Interviewer: The starting design is a nanobody against a TF-B3 domain-containing protein from Malpighiales.

Target sequence: MEQIQLFTKQLSRTDVLYALSVPSNALQYFIIPEGAHSVEFEAVDLTGFTWRFRLSTRSTGRYPKPVILQSSWHRFVEQKGLIPNDRVMFFLDHDEENGIRCRVRAQRKIMRLFGYDFWVDVQDLHFYDV

Nanobody sequence: EVQLVESGGGVVQPGGSLRLSCAASGFTLSRYIMYWYRQAAGIERELIARITPNGDTNYVDSVKGRFTISRDNSENTMYLQMNSLRAEDTGLYYCAKGPKLGASSGNKFIWGQGTLVTVSS

The two are predicted to dock like this:
Amino acid sequence: MEQIQLFTKQLSRTDVLYALSVPSNALQYFIIPEGAHSVEFEAVDLTGFTWRFRLSTRSTGRYPKPVILQSSWHRFVEQKGLIPNDRVMFFLDHDEENGIRCRVRAQRKIMRLFGYDFWVDVQDLHFYDV
Amino acid sequence: EVQLVESGGGVVQPGGSLRLSCAASGFTLSRYIMYWYRQAAGIERELIARITPNGDTNYVDSVKGRFTISRDNSENTMYLQMNSLRAEDTGLYYCAKGPKLGASSGNKFIWGQGTLVTVSS
């Protein structure tokens, strides 16, 4: 089954601290109701947890500046312990029985060897609270 | 009501060409990811081509260079041009409408009924 990449982004400092800036071409995969400037959507992470995000197109200019709002994005950042230069991937995963579902994945670069980057999935921080 | 109706299937010799059509009703085709799948007897349905709302296309390797997906937004119709057909291309061809995020319903594929393509000498 082929995946559709909505976007992949290496996180800036601003992305970690505030709202997640989203490439404008990702808007093609969303329906925003007439007269609205934002929409909620769900994404499932590798552990099976369902995250609720809000995509907003509101801007002060004539062109949309799509972001995933800080209030919904911040919870994901905290739970995963994300830092600048981590990467986040949003994609559609096809299941003929269950339809299409959005997935979210976060990874950290652990090394660069022979010109290749090596990435690992970021683990939840809860295991360190014990 | 959302519907997809495929047409243009038939019998063709190896090396021949066919053009499949997928007529959509009840929605604007160009606003959704649209797909072509095929299914040979005894095999799982295989994705072969897709087109995004921005017009970006993608193909599986087995059809790349031989098949071309396109659409006519004024007719709300998607096409699959199939050239250099081989016996292995025989099967039922389906179009499908993909979902969008944020829809309260319709996070499932919507399928057409399929059109049969037979490549035989």
């Amino acid at each position: 089954m082929e995946q559709i990449q909505l976007f992949t982004k290496q996180l800036s400092r601003t992305d970690v601290l505030y709202a997640l800036s989203v490439p404008s071409n990702a808007l093609q995969y969303f329906i925003i109701p007439e007269g609205a400037h934002s929409v909620e959507f769900e994404a499932v992470d590798l552990t099976g947890f369902t995250w609720r995000f809000r995509l907003s197109t509101r801007s002060t200019g004539r062109y949309p500046k799509p972001v995933i709002l800080q209030s919904s994005w911040h919870r994901f950042v905290e739970q995963k312990g994300l830092i600048p230069n981590d990467r986040v991937m949003f994609f559609l995963d096809h299941d003929e029985e269950n339809g299409i579902r959005c997935r979210v994945r976060a990874q950290r670069k652990i090394m660069r060897l022979f010109g290749y980057d090596f990435w690992v999935d970021v683990q939840d921080l809860h295991f360190y609270d014990v | 009501e959302v519907q997809l109706v495929e047409s243009g299937g038939g019998v063709v010799q190896p090396g021949g060409s066919l053009r499949l059509s997928c007529a959509a009703s009840g929605f604007t085709l160009s606003r959704y990811i649209m797909y072509w799948y095929r299914q040979a007897a005894g095999i799982e349905r295989e994705l072969i081509a897709r087109i995004t709302p921005n017009g970006d296309t993608n193909y599986v390797d087995s059809v790349k260079g031989r098949f071309t997906i396109s659409r006519d937004n004024s007719e709300n119709t998607m096409y699959l041009q199939m050239n250099s057909l081989r016996a292995e291309d025989t099967g039922l061809y389906y179009c499908a409408k993909g979902p969008k995020l944020g829809a309260s319903s319709g996070n499932k594929f919507i399928w057409g009924q399929g059109t049969l393509v037979t490549v035989s000498s």

How does it sit?

Designer: Every structure and binding effect described here is a computational prediction, not a measurement. Numbering is sequential along each chain, with no antibody scheme.

The binder's CDR3 nestles Leu101 among target Phe30, Phe41, Leu92 and Cys102, with backbone hydrogen bonds to target Tyr29 and Ile31. CDR1 lies against target Ile4 and Tyr29, CDR2 hydrogen-bonds to target Gln28, and binder Phe109 and Trp111 meet the target around His94 and Glu96.

Interviewer: What does the substitution Thr52Tyr in CDR2 do?

Designer: Predicted affinity falls. Threonine hydrogen-bonds to target Gln28, whereas tyrosine lies against target Ile4 and Tyr29. Binder Asn54 also loses its hold on Gln28, so the added bulk seems a poor trade for those polar contacts.

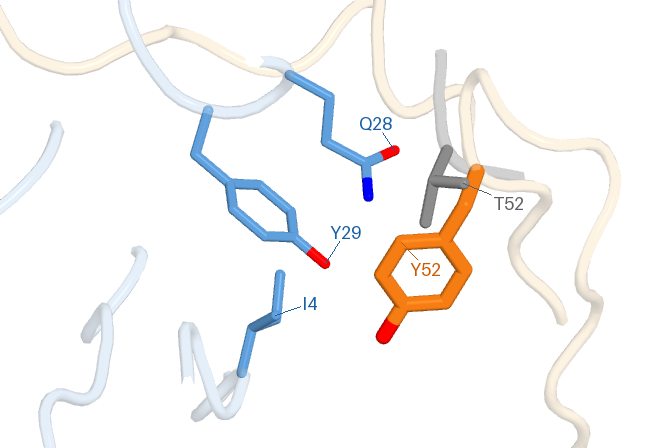
Thr52Tyr, with the old side chain gray, the new one orange, and target Ile4, Gln28 and Tyr29 blue. Throughout, dashed lines are the polar contacts of just the one model drawn; the discussion ignores those that don't recur across predictions.

Interviewer: And Gly102His in CDR3?

Designer: The modelled interface deteriorates sharply, leaving no reliable binding pose. Glycine only grazes target Ile31, Val39, Glu40 and Phe41. There may be no room for a ring, or the loop may need glycine's flexibility.

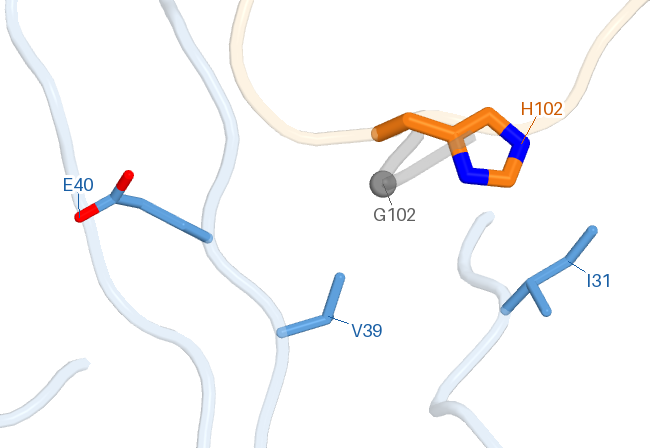
Gly102His beside target Ile31, Val39 and Glu40.

Interviewer: How about Tyr35Asn+Pro53Tyr?

Designer: Predicted affinity falls steeply, and the binder's placement becomes uncertain. In the parent sequence, the best design so far, CDR1's Tyr35 skims target Ile4 and Ile100, and CDR2's Pro53 rests on target Gln28. Losing proline's rigidity could matter, but either substitution may be responsible.

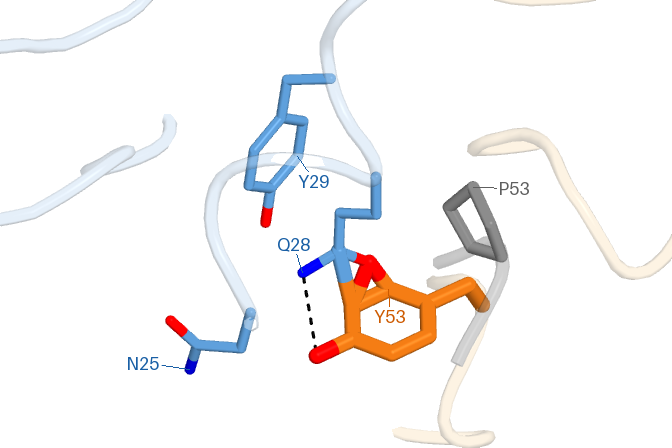
Pro53Tyr with target Asn25, Gln28 and Tyr29.

Interviewer: What about Asn107Ser in CDR3?

Designer: Predicted affinity holds about level, so the parent sequence stays. Asparagine brushes target Asn98, Gly99 and Ile100, and serine only Gly99, suggesting a peripheral position. New contacts elsewhere, with target Met1 and Leu6, bring no evident benefit.

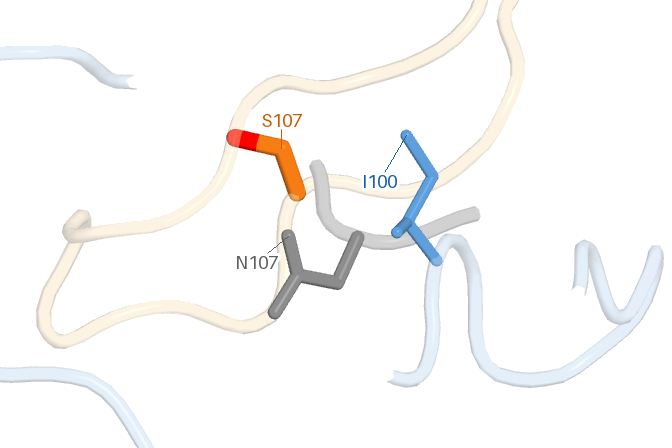
Asn107Ser near target Ile100.

Interviewer: How does Lys100Gly+Leu101Pro fare in that loop?

Designer: This candidate's modelled interface deteriorates badly, with no dependable pose. Binder Lys100 had lain along target Tyr29, Phe30 and Ile31, beside the anchoring Leu101. Proline lacks both leucine's reach and a backbone NH, a plausible cause, though the two substitutions aren't separated here.

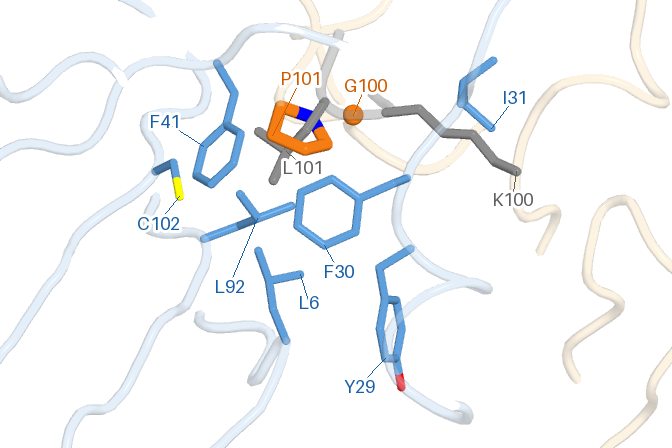
Lys100Gly+Leu101Pro with target Tyr29, Phe30, Ile31, Phe41, Leu92 and Cys102.

Interviewer: And Ile33Leu+Lys100Leu?

Designer: Predicted affinity rises, and this becomes the parent sequence. In CDR1, Leu33 keeps isoleucine's contacts with target Ile4 and Tyr29. Binder Leu100 gives up lysine's hydrogen bond to the target Gln28 backbone but still covers Tyr29, Phe30 and Ile31, while binder Asn58 and Val60 now reach target Met1. An uncharged side chain may suit the greasy patch, but neither substitution can take sole credit.

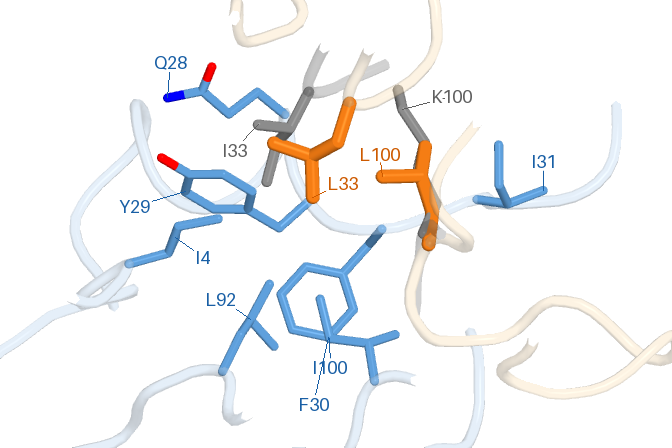
Ile33Leu+Lys100Leu with target Ile4, Gln28, Tyr29, Phe30 and Ile31.

Interviewer: What happens with Pro99Asn in CDR3?

Designer: The modelled interface improves, and the substitution is carried forward. Proline simply leans on target Ile100. Asparagine sits against target Gly99 and hydrogen-bonds to the Ile100 backbone, which probably explains the gain, since proline has no hydrogen-bond donor.

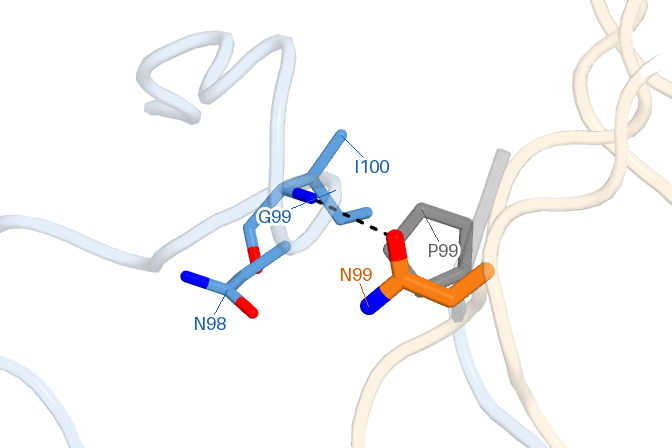
Pro99Asn beside target Asn98, Gly99 and Ile100.

Interviewer: What comes of Leu100Gly?

Designer: Predicted affinity is essentially unchanged, and leucine stays. Glycine gives up most contact with target Tyr29, Phe30 and Ile31, so that packing appears dispensable. A new backbone hydrogen bond between binder Asn107 and target Gly99 may compensate. This also points to proline as the likelier problem in Lys100Gly+Leu101Pro.

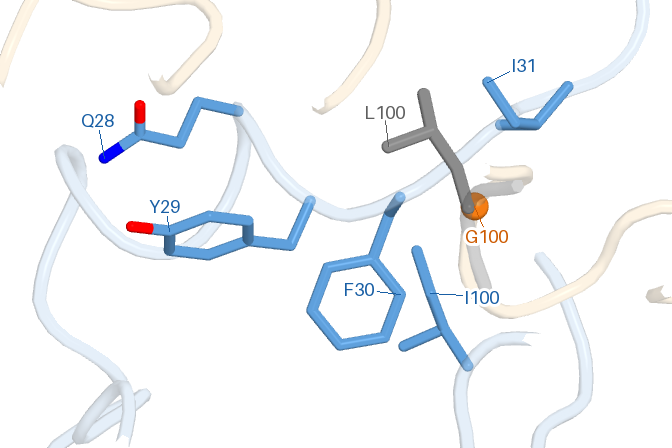
Leu100Gly with target Tyr29, Phe30 and Ile31.

Interviewer: And Asn58Arg+Phe109Tyr, in CDR2 and CDR3?

Designer: Together they make predicted affinity fall. Asn58 touches target Met1 and hydrogen-bonds to Glu2's backbone and side chain, while arginine finds no lasting partner. Tyrosine keeps phenylalanine's contact with target His94 but trades Gly99 for Asp95 and Glu96. Binder Arg50 swaps a backbone hydrogen bond for a salt bridge with target Glu2. The lost asparagine bonds are one possible cause, and tyrosine is another.

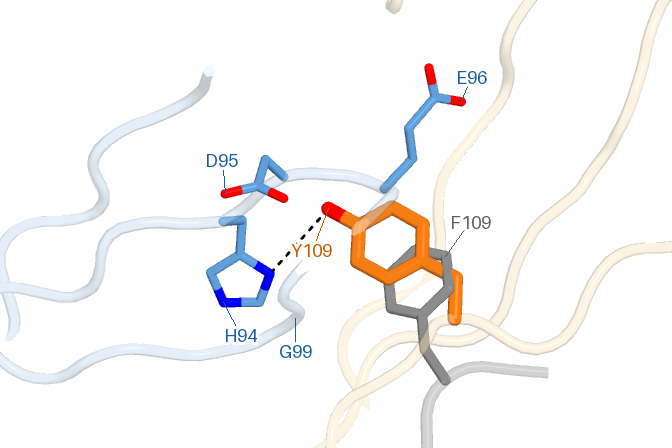
Phe109Tyr with target His94, Asp95, Glu96 and Gly99.

Interviewer: What about Asp56Ser+Phe109Glu?

Designer: The modelled interface improves, giving a new parent sequence. CDR2 position 56 has no stable target contact before or after. Glutamate loses phenylalanine's contact with target Gly99 but stays against His94 and adds a hydrogen bond to it. A carboxylate is a natural partner for histidine, although serine could contribute indirectly.

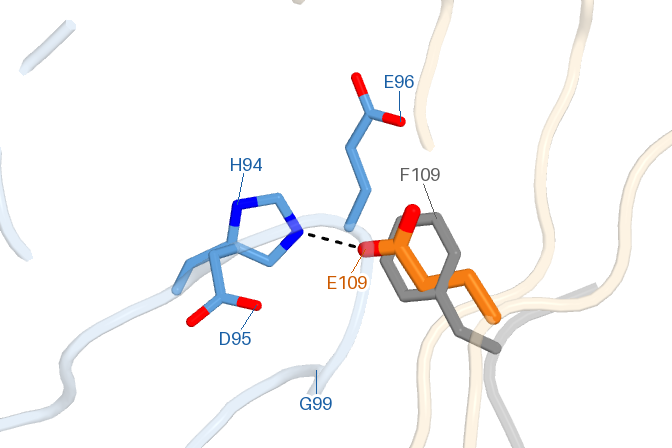
Phe109Glu with target His94, Asp95, Glu96 and Gly99.

Interviewer: How does Leu101Gly+Glu109Asp compare?

Designer: Predicted affinity falls a long way, and no trustworthy pose remains. Glycine removes the side chain lodged among target Phe30, Leu92, Ile100 and Cys102, and the shorter aspartate may miss target His94. Their separate effects are unknown.

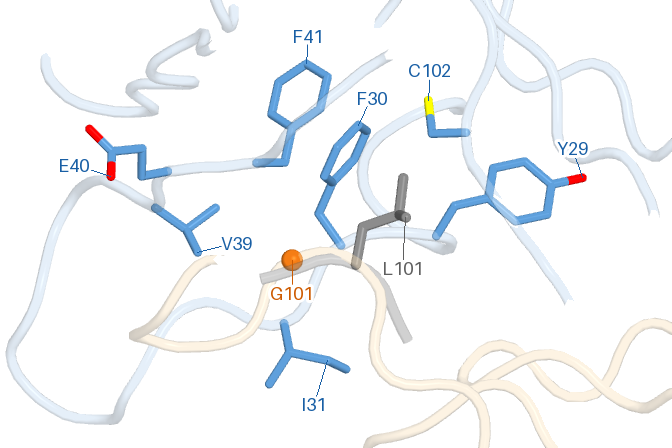
Leu101Gly with target Tyr29, Phe30, Ile31, Phe41 and Cys102.

Interviewer: And Glu109Tyr alone?

Designer: The modelled interface deteriorates. Tyrosine leaves target His94 for Asp95, Glu96 and Gly99. Binder Tyr37 and Asn99 lose their hydrogen bonds too, though binder Arg50 gains one to His94. The ring seems to unsettle a polar network that glutamate fits.

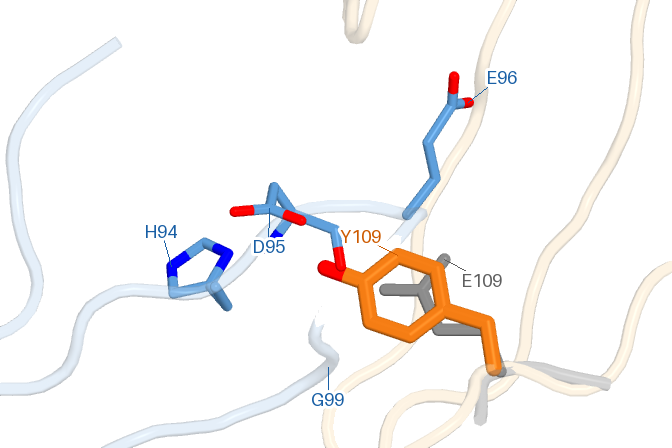
Glu109Tyr beside target His94, Asp95, Glu96 and Gly99.

Interviewer: What does Asn58Glu+Gly102Asp do?

Designer: Predicted affinity falls heavily, and the candidate can't be placed with confidence. Glutamate replaces a hydrogen-bonding partner of target Glu2 with a like charge. Aspartate replaces the glycine near target Glu40, where histidine also fared badly. Repulsion or crowding could be at work at either site.

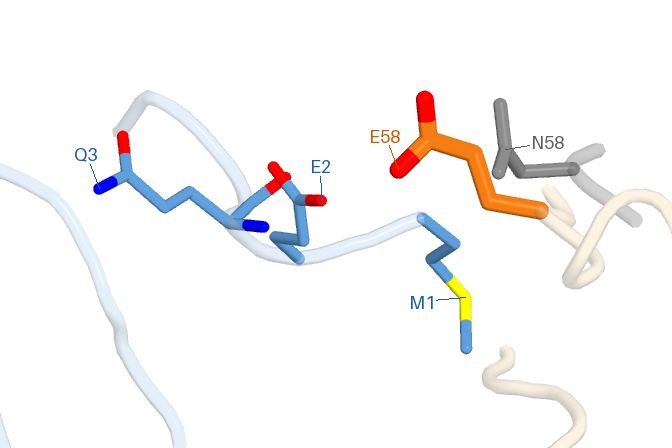
Asn58Glu with target Met1, Glu2 and Gln3.

Interviewer: And Leu101Tyr?

Designer: The modelled interface deteriorates severely, with no convincing pose. Leucine fits among target Phe30, Leu92, Ile100 and Cys102, a hydrophobic pocket that probably can't accommodate a larger ring with a polar tip.

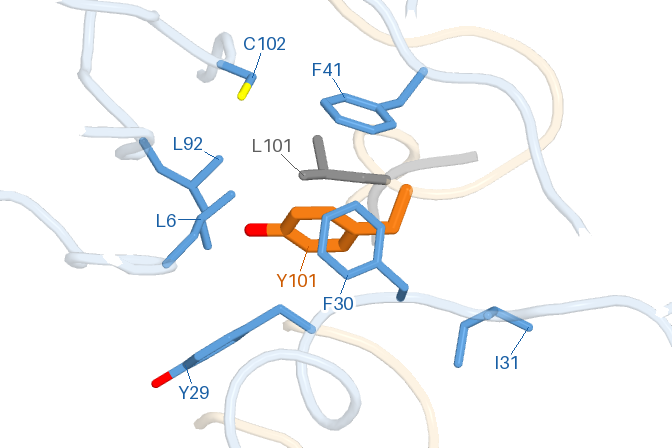
Leu101Tyr with target Leu6, Phe30, Phe41, Leu92 and Cys102.

Interviewer: What about Arg31Gly+Tyr35Phe in CDR1?

Designer: Predicted affinity falls. Arginine only skims target Gln28 and Phe30, and glycine just Gln28, while either ring at binder position 35 rests on target His94. Binder Leu101 exchanges target Ile100 for Phe41. These contacts don't clearly explain the loss.

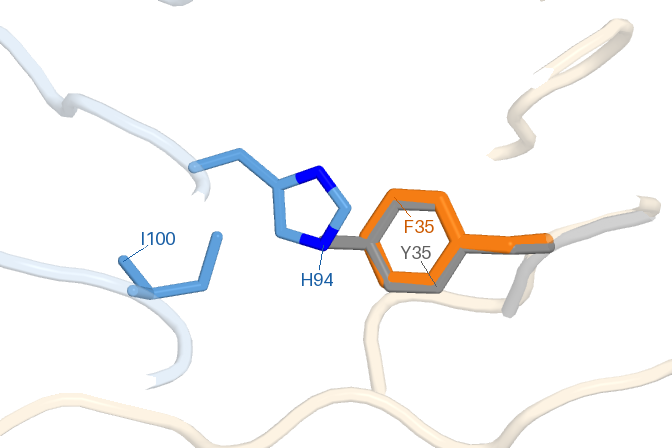
Tyr35Phe near target His94 and Ile100.

Interviewer: How does Leu100Val fare?

Designer: With valine, the modelled interface deteriorates. It keeps target Tyr29 and Ile31 but loses Phe30, and binder Leu33 and Tyr37 also shed contacts. Since glycine is tolerated here, lost packing on Phe30 is an insufficient explanation. Valine's branching next to the backbone may distort the loop.

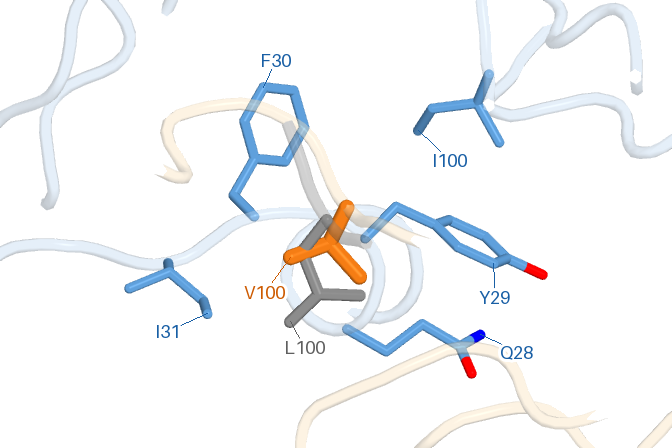
Leu100Val with target Tyr29, Phe30 and Ile31.

Interviewer: Which candidate is best overall?

Designer: The one carrying Ile33Leu+Asp56Ser+Pro99Asn+Lys100Leu+Phe109Glu. Its modelled interface is greatly improved over the start and is predicted with confidence.

Its sequence: EVQLVESGGGVVQPGGSLRLSCAASGFTLSRYLMYWYRQAAGIERELIARITPNGSTNYVDSVKGRFTISRDNSENTMYLQMNSLRAEDTGLYYCAKGNLLGASSGNKEIWGQGTLVTVSS

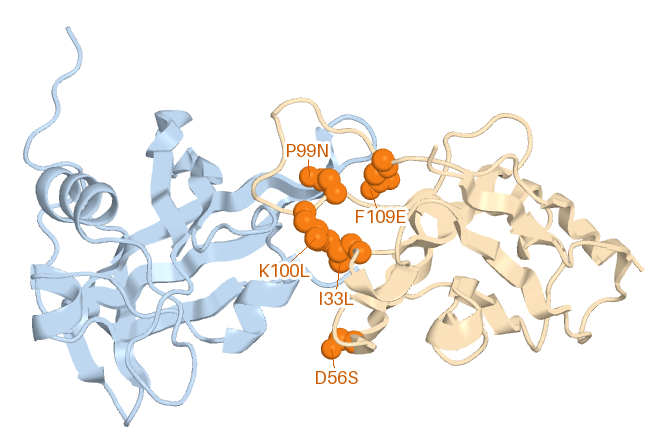
The final complex, with the target pale blue, the binder pale orange and the substituted side chains as orange spheres.

Interviewer: So what does this target want from a binder?

Designer: The predictions favor a hydrophobic anchor with polar contacts around it. Binder Leu101 fills the pocket at target Phe30, Leu92, Ile100 and Cys102, with glycine following it in the loop. Leucines at binder positions 33 and 100 cover target Tyr29, although glycine does about as well at 100.

Around that core, they favor hydrogen-bonding partners: binder Thr52 and Asn54 for target Gln28, binder Asn58 for target Glu2, binder Asn99 for the target Ile100 backbone, and binder Tyr37 and Glu109 for target His94.

They argue against tyrosine at binder positions 52, 101 and 109, and valine at 100. Above all, they favor keeping binder Leu101 and Gly102, since predicted affinity falls sharply in every candidate that replaces either.